# Side-chain replacements in a minibinder against an Actinomycetes death domain-containing protein

Target sequence: MPATPDHHLPGECRDWLRALADDLIPAVGPMPSAAAAGIDSGQLDVVLRARPDLLPDLLRAWTSTTGLPAGAALKHLRELDDAGYQAVLLAAAGSYYTNREVRELLGYTGQQPRTVQIAEDIDEDLLLRVVERGPLYRPA

Starting binder, 94 residues: DKEFPNPLKGKLSDIHAEILYEFLRGHLGPRVAELFKKLVEGKFTERDFIEFMSILKRKAKENEDSRQAFELFFDIFNFNSPELRKIYERYFGQ

In silico complex, binder last:
Amino acid sequence: MPATPDHHLPGECRDWLRALADDLIPAVGPMPSAAAAGIDSGQLDVVLRARPDLLPDLLRAWTSTTGLPAGAALKHLRELDDAGYQAVLLAAAGSYYTNREVRELLGYTGQQPRTVQIAEDIDEDLLLRVVERGPLYRPA
Amino acid sequence: DKEFPNPLKGKLSDIHAEILYEFLRGHLGPRVAELFKKLVEGKFTERDFIEFMSILKRKAKENEDSRQAFELFFDIFNFNSPELRKIYERYFGQ
Repeated sequence: MPATPDHHLPGECRDWLRALADDLIPAVGPMPSAAAAGIDSGQLDVVLRARPDLLPDLLRAWTSTTGLPAGAALKHLRELDDAGYQAVLLAAAGSYYTNREVRELLGYTGQQPRTVQIAEDIDEDLLLRVVERGPLYRPA
Repeated sequence: DKEFPNPLKGKLSDIHAEILYEFLRGHLGPRVAELFKKLVEGKFTERDFIEFMSILKRKAKENEDSRQAFELFFDIFNFNSPELRKIYERYFGQ
């Protein structure tokens, strides 16, 4: 564990997570499955760096269910290790909603010709104006 | 009866709505998740929208996941809901 900055997730745990991912987050309509969204990639490391508290539960979920088919692994976790199930779900979902294509499908489909940094500043100003003004057009 | 439409209707199955709810709850807190639940259930008001976006903006300064969630929902509301766009124009002047 010393001297390893990137993280604490063994490659076999990543493979396990990828193998059960589509049972957890399936493809539905225009939305890709978790595996198609690459949840086992570097996106996962971003999540675990922000939430290192998930790692012990995630590792336990992996070691206690390794060798089980994906459906059986998830059933085991839901029934017998809720904390492990929640860690798997949060890690997978966090990685999933970090994926650029997922984000584009949910709301970034009408992209405007603006830079991301400028848009962030504009968004903050807009939200502040809403809070400060209140409902200016009250129906009377 | 609240008439605030779900801007994600037709884009989220029940499974994906539950996953997004748990994502919001686990990364951003229970209040944000409860407001999202009101949105999905059709009980989401203008006051709820203002509170939801205010909490996301405040949390966005804490980490990248929170910032990405703020940007995602800002785009969802701003580009996919004519009713929410009218609310922005009423409060923001645009």

The site on the target, a death domain-containing protein from Actinomycetes, combines helices and loops. Binder helix 1 lies against target loop residues I25, P26, V28 and M31 and target helical residues from L89 to Y97, while helix 4 meets target T98, R103 and L106. Residues not marked as the target's belong to the binder. All structures and binding outcomes here are computed rather than measured.

## Trial 1: E22Y

E22, in helix 1, rests against target L89. Adding E22Y to the binder should make binding much weaker. The variant cannot be placed reliably on the target, possibly because the rigid ring does not fit where glutamate did. The starting design remains the running best.

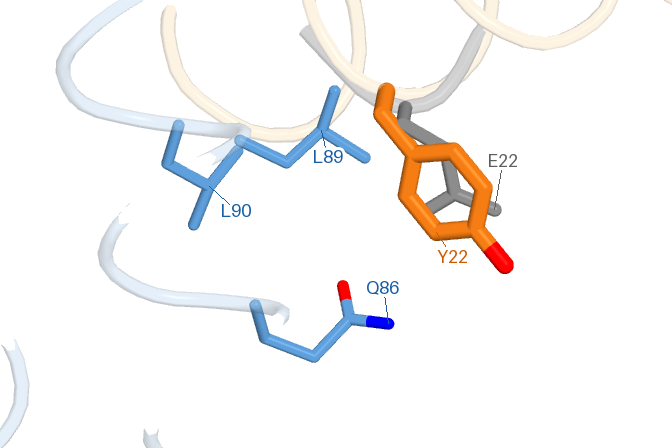
E22Y laid onto the earlier pose, with the old side chain gray, the new one orange, and target Q86, L89 and L90 blue. Only one of the repeated predictions is pictured each time, with dashes for its possible hydrogen bonds; some don't hold up in repeat predictions, and the text doesn't count them.

## Trial 2: F74R

F74, in helix 4, makes no consistent target contact. With F74R, the predicted association improves greatly, and the replacement is carried forward.

R74 lies near the like charge of target R103, which does not explain the gain. The benefit may be indirect: the binder shifts, L8 meets target L106, K11 hydrogen-bonds to that residue's backbone, and H16 gains a hydrogen bond to target Y97.

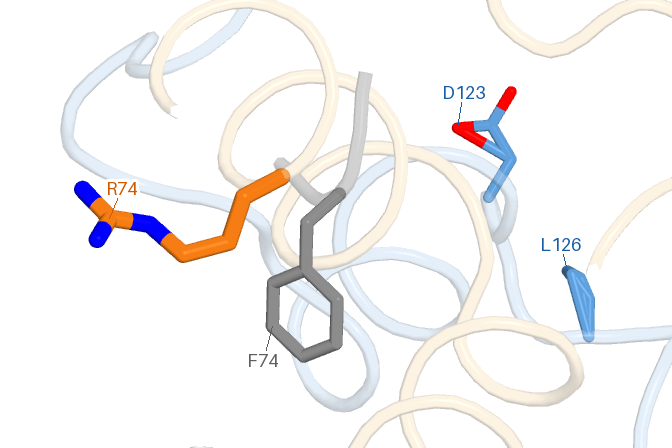
F74R with target D123 and L126.

## Trial 3: H16W

H16, in helix 1, hydrogen-bonds to target Y97 and the backbone of target P26, and touches target V28, M31 and Y96. Modeling suggests that H16W, versus the running best, greatly loosens binding. No dependable bound arrangement emerges. Tryptophan is probably too large to reproduce histidine's hydrogen-bond geometry.

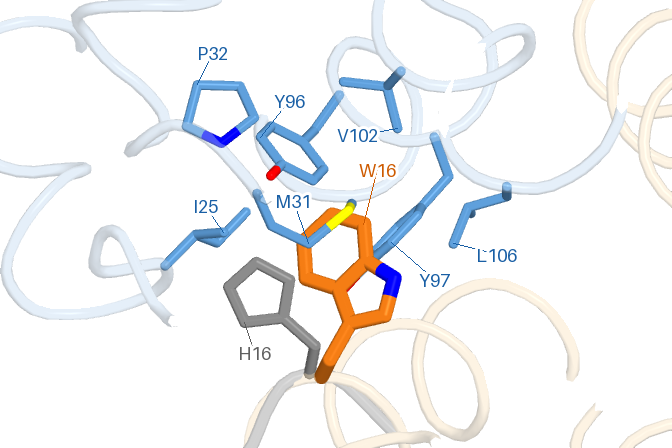
H16W laid onto the earlier pose, with target I25, M31, P32, Y96, Y97, V102 and L106.

## Trial 4: I19L

I19, in helix 1, contacts target I25, L89 and Y97. Introducing I19L should make predicted binding weaker. Leucine trades target L89 for target A93 and Y96, and the binder moves, losing contacts made by L8, H16 and N63. Isoleucine's branching may seat the helix better.

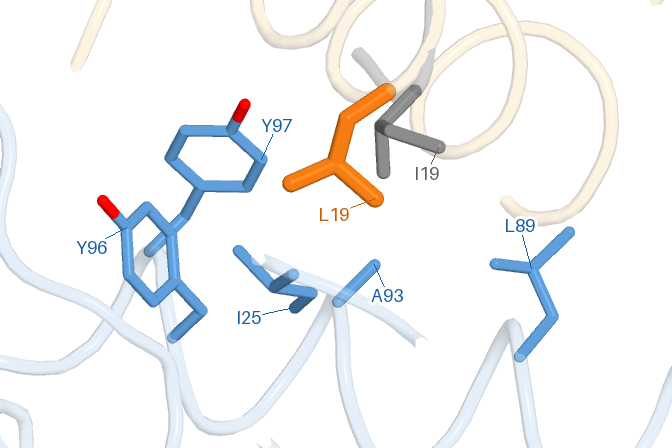
I19L overlaid in the new pose, with target I25, L89, A93, Y96 and Y97.

## Trial 5: K11W and F23Y

Loop residue K11 touches target L106 and hydrogen-bonds to its backbone, while F23, in helix 1, covers target A93 and G94. With K11W and F23Y, the modeled association deteriorates sharply. The binder's placement becomes uncertain. Loop crowding or a buried hydroxyl could be responsible, but the two effects cannot be separated.

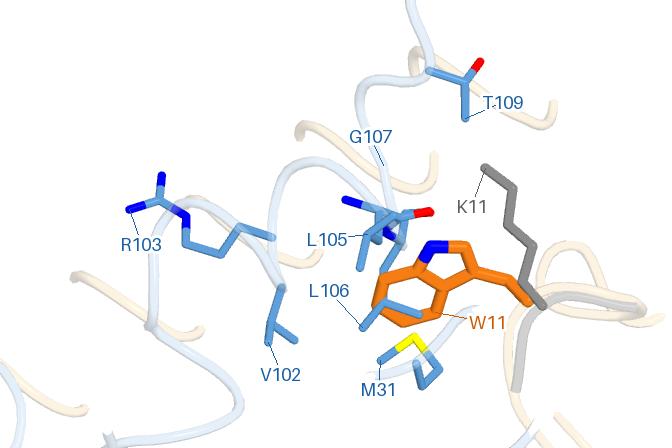
K11W laid onto the earlier pose, with target M31, V102, R103, L105, L106, G107 and T109.

## Trial 6: I15M and E64D

I15, in helix 1, leans on target P26. E64, in helix 4, touches target V46 and forms a salt bridge with target R49. The modeled complex suggests that I15M with E64D loosens binding considerably.

In the shifted pose M15 still meets target P26, while D64 loses the salt bridge and only grazes target V46. Methionine's flexibility, aspartate's shorter reach or both may contribute.

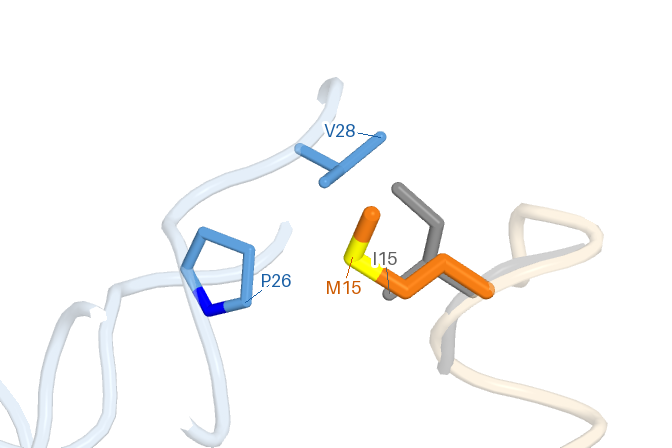
I15M overlaid in the new pose, with target P26 and V28.

## Trial 7: F79Q

F79, in helix 4, lies against target G107, Y108 and Q112, with a backbone hydrogen bond to the last. Adding F79Q is expected to make binding weaker. Glutamine retains only target G107, and the binder shifts, losing the L8 contact and K11 hydrogen bond to target L106. The broad ring probably helps brace this edge of the interface.

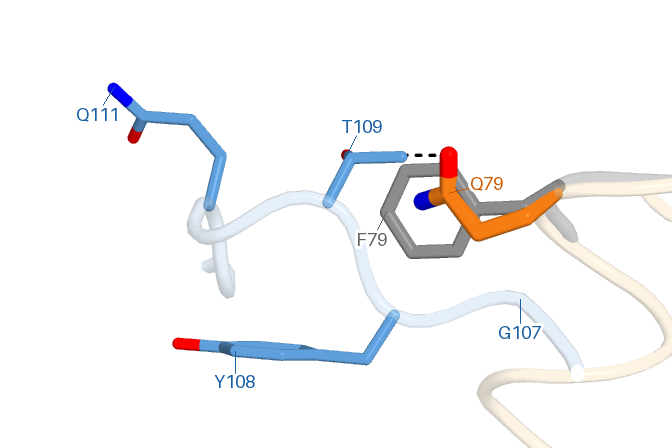
F79Q overlaid in the new pose, with target G107, Y108, T109 and Q111.

## Trial 8: S13A

S13, in the loop before helix 1, touches target V28. With S13A, the computed association deteriorates greatly. Alanine keeps that contact, but H16 loses a hydrogen bond to target Y97. Serine often caps the start of a helix, so its hydroxyl may help position H16.

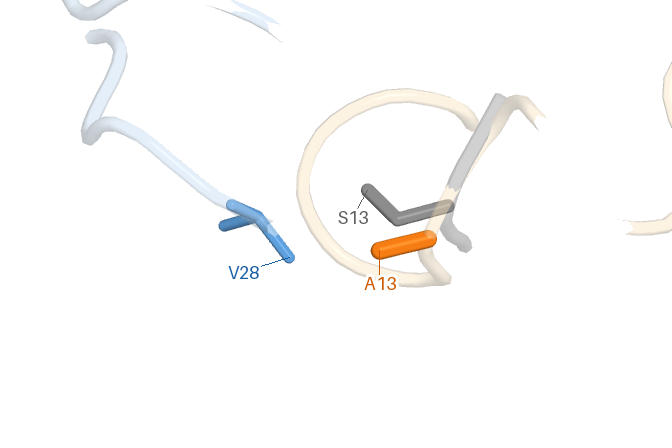
S13A with target V28.

## Trial 9: L72F

L72, in helix 4, sits among target Y97, R103 and L106. The modeled complex suggests that L72F greatly loosens binding. Phenylalanine has the same neighbors, but the pose changes, K11 and H16 lose hydrogen bonds, and I19 leaves target Y97. The larger ring likely wedges the binder out of position.

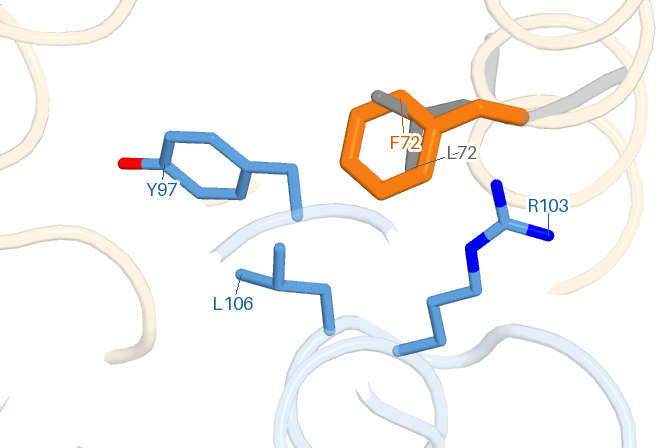
L72F overlaid in the new pose, with target Y97, R103 and L106.

## Trial 10: L20P

L20, in helix 1, presses against target Y97. Adding L20P is predicted to make binding far weaker. No reliable complex is obtained. Proline lacks the backbone hydrogen-bond donor a helix needs and probably distorts helix 1.

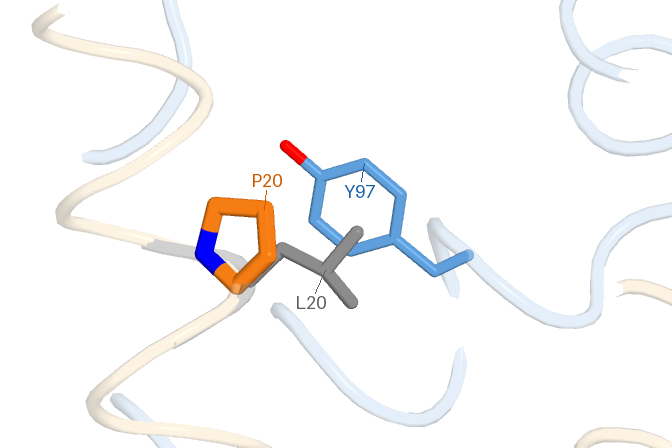
L20P laid onto the earlier pose, with target Y97.

## Trial 11: H27F

H27, in helix 1, only brushes target R51 and L90. With H27F, the modeled association seems to deteriorate. Phenylalanine contacts target V47, R51, L90 and G94, and I19 and R25 gain contacts as the binder moves. Losses at L8, H16 and N63 may outweigh these additions.

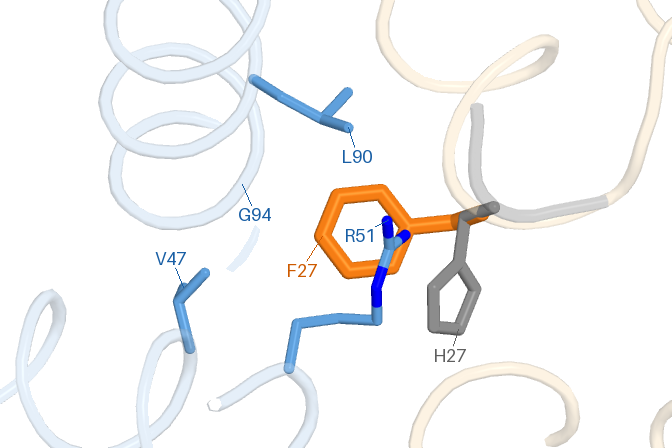
H27F overlaid in the new pose, with target V47, R51, L90 and G94.

## Trial 12: E64D and A69V

In helix 4, E64 contacts target V46 and pairs with target R49, while A69 lightly touches target T98. The modeled complex suggests that E64D with A69V tightens binding, and both join the running best.

D64 and V69 merely graze target V46 and T98, respectively, and the binder shifts, parting I19 from target Y97. These contacts do not explain the gain, and neither replacement is tested alone. The salt bridge does, however, appear dispensable in this combination.

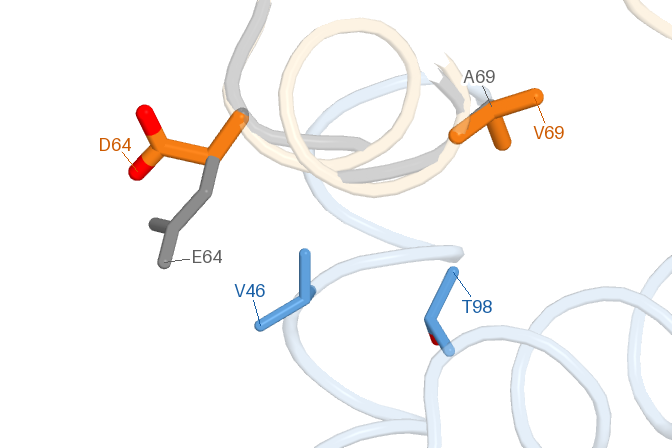
E64D and A69V overlaid in the new pose, with target V46 and T98.

## Trial 13: E46F

E46, in helix 3, has no persistent contact with the target. Adding E46F should make modeled binding much weaker. F46 has none either, although the pose shifts. Contacts offer no explanation, but exchanging a charge for a hydrophobic ring may disturb the binder's own fold.

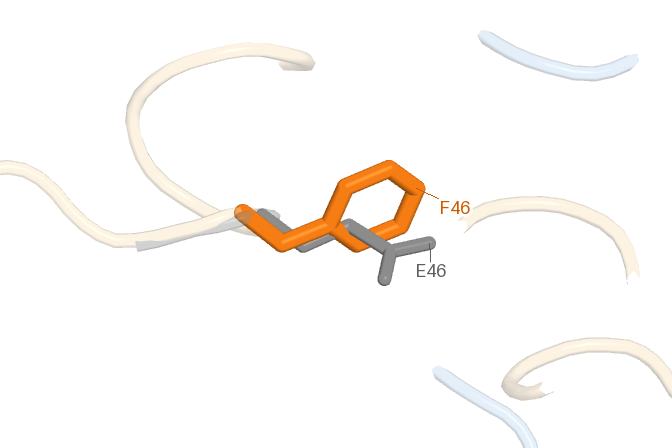
E46F overlaid in the new pose, with no target residue near enough to draw.

## Trial 14: D65L

D65, in helix 4, abuts target V46 and V47. With D65L, the predicted association improves, and the replacement is kept. Leucine contacts target V47, A50 and G94, a nonpolar patch that likely suits it better than a carboxylate. Elsewhere, L12 reaches target Y97, while H16 loses a hydrogen bond to that residue and its contact with target Y96.

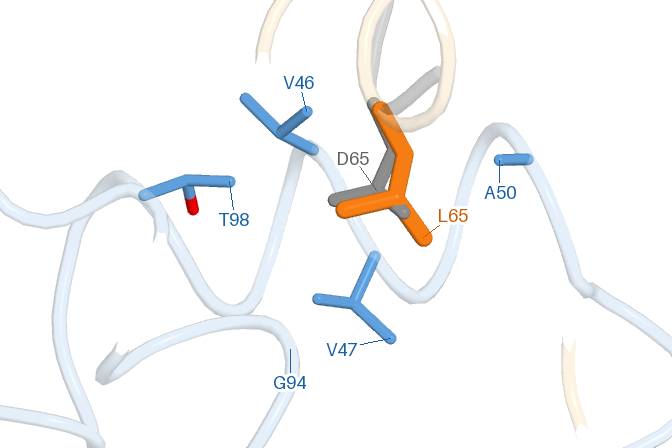
D65L with target V46, V47, A50, G94 and T98.

## Trial 15: V69S and Y88I

V69, in helix 4, skims target T98, and Y88, in helix 5, has no stable target partner. The modeled complex suggests that V69S with Y88I loosens binding.

S69 and I88 make only marginal contact with target T98 and I122, respectively. H16 and Y91 gain contacts as the binder moves, but L8, K11 and L12 lose some. Loosening of that loop may explain the result, though neither replacement can be singled out.

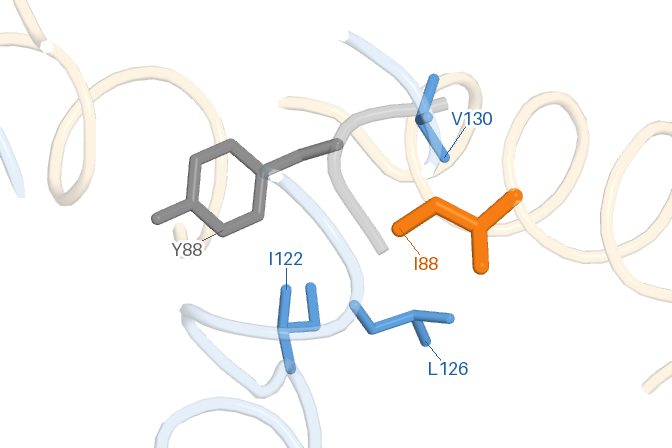
Y88I overlaid in the new pose, with target I122, L126 and V130.

## Trial 16: H27W

In the running best, H27 lies against target R51 and hydrogen-bonds to it. Adding H27W is expected to leave binding about the same, and histidine is retained. Tryptophan spans target V47, A50, R51 and L90 but loses the hydrogen bond, and contacts elsewhere rearrange. As with H27F, extra local packing seems to be offset by displacement of the binder.

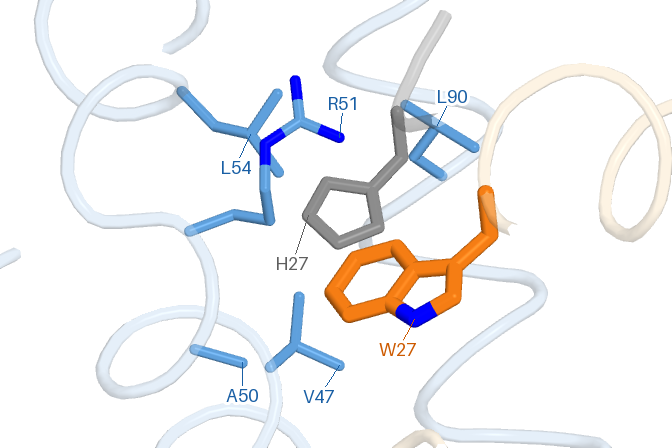
H27W with target V47, A50, R51, L54 and L90.

## The overall best design

The best design carries E64D, D65L, A69V and F74R. Its interface is modeled with confidence, and it is predicted to bind far better than the start.

Final sequence: DKEFPNPLKGKLSDIHAEILYEFLRGHLGPRVAELFKKLVEGKFTERDFIEFMSILKRKAKENDLSRQVFELFRDIFNFNSPELRKIYERYFGQ

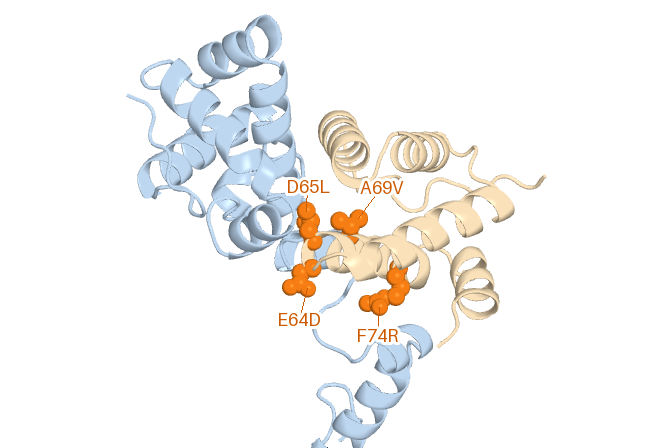
The final complex, with the target pale blue, the binder pale orange, and side chains that differ from the start as orange spheres.

## What this target wants from a binder

The predictions favor an interface carried by helices 1 and 4. In and just before helix 1, they prefer serine at 13, hydrogen-bonding histidine at 16, isoleucine at 19, leucine at 20 and glutamate over tyrosine at 22, with F23 covering target A93 and G94. In helix 4, they favor leucine at 65 against the nonpolar patch, leucine rather than phenylalanine at 72, and an aromatic ring at 79. Arginine at 74 and the D64 and V69 pair also help, perhaps by adjusting the pose. Target L106 is a shared anchor for L8, K11, L12, L72, I76 and N80.

The predictions disfavor proline within helix 1, larger rings at 16, 22 and 72, and phenylalanine at 46, away from the interface. A bigger ring at 27 brings no advantage. Added local contact appears worthwhile only when the rest of the binder stays well seated.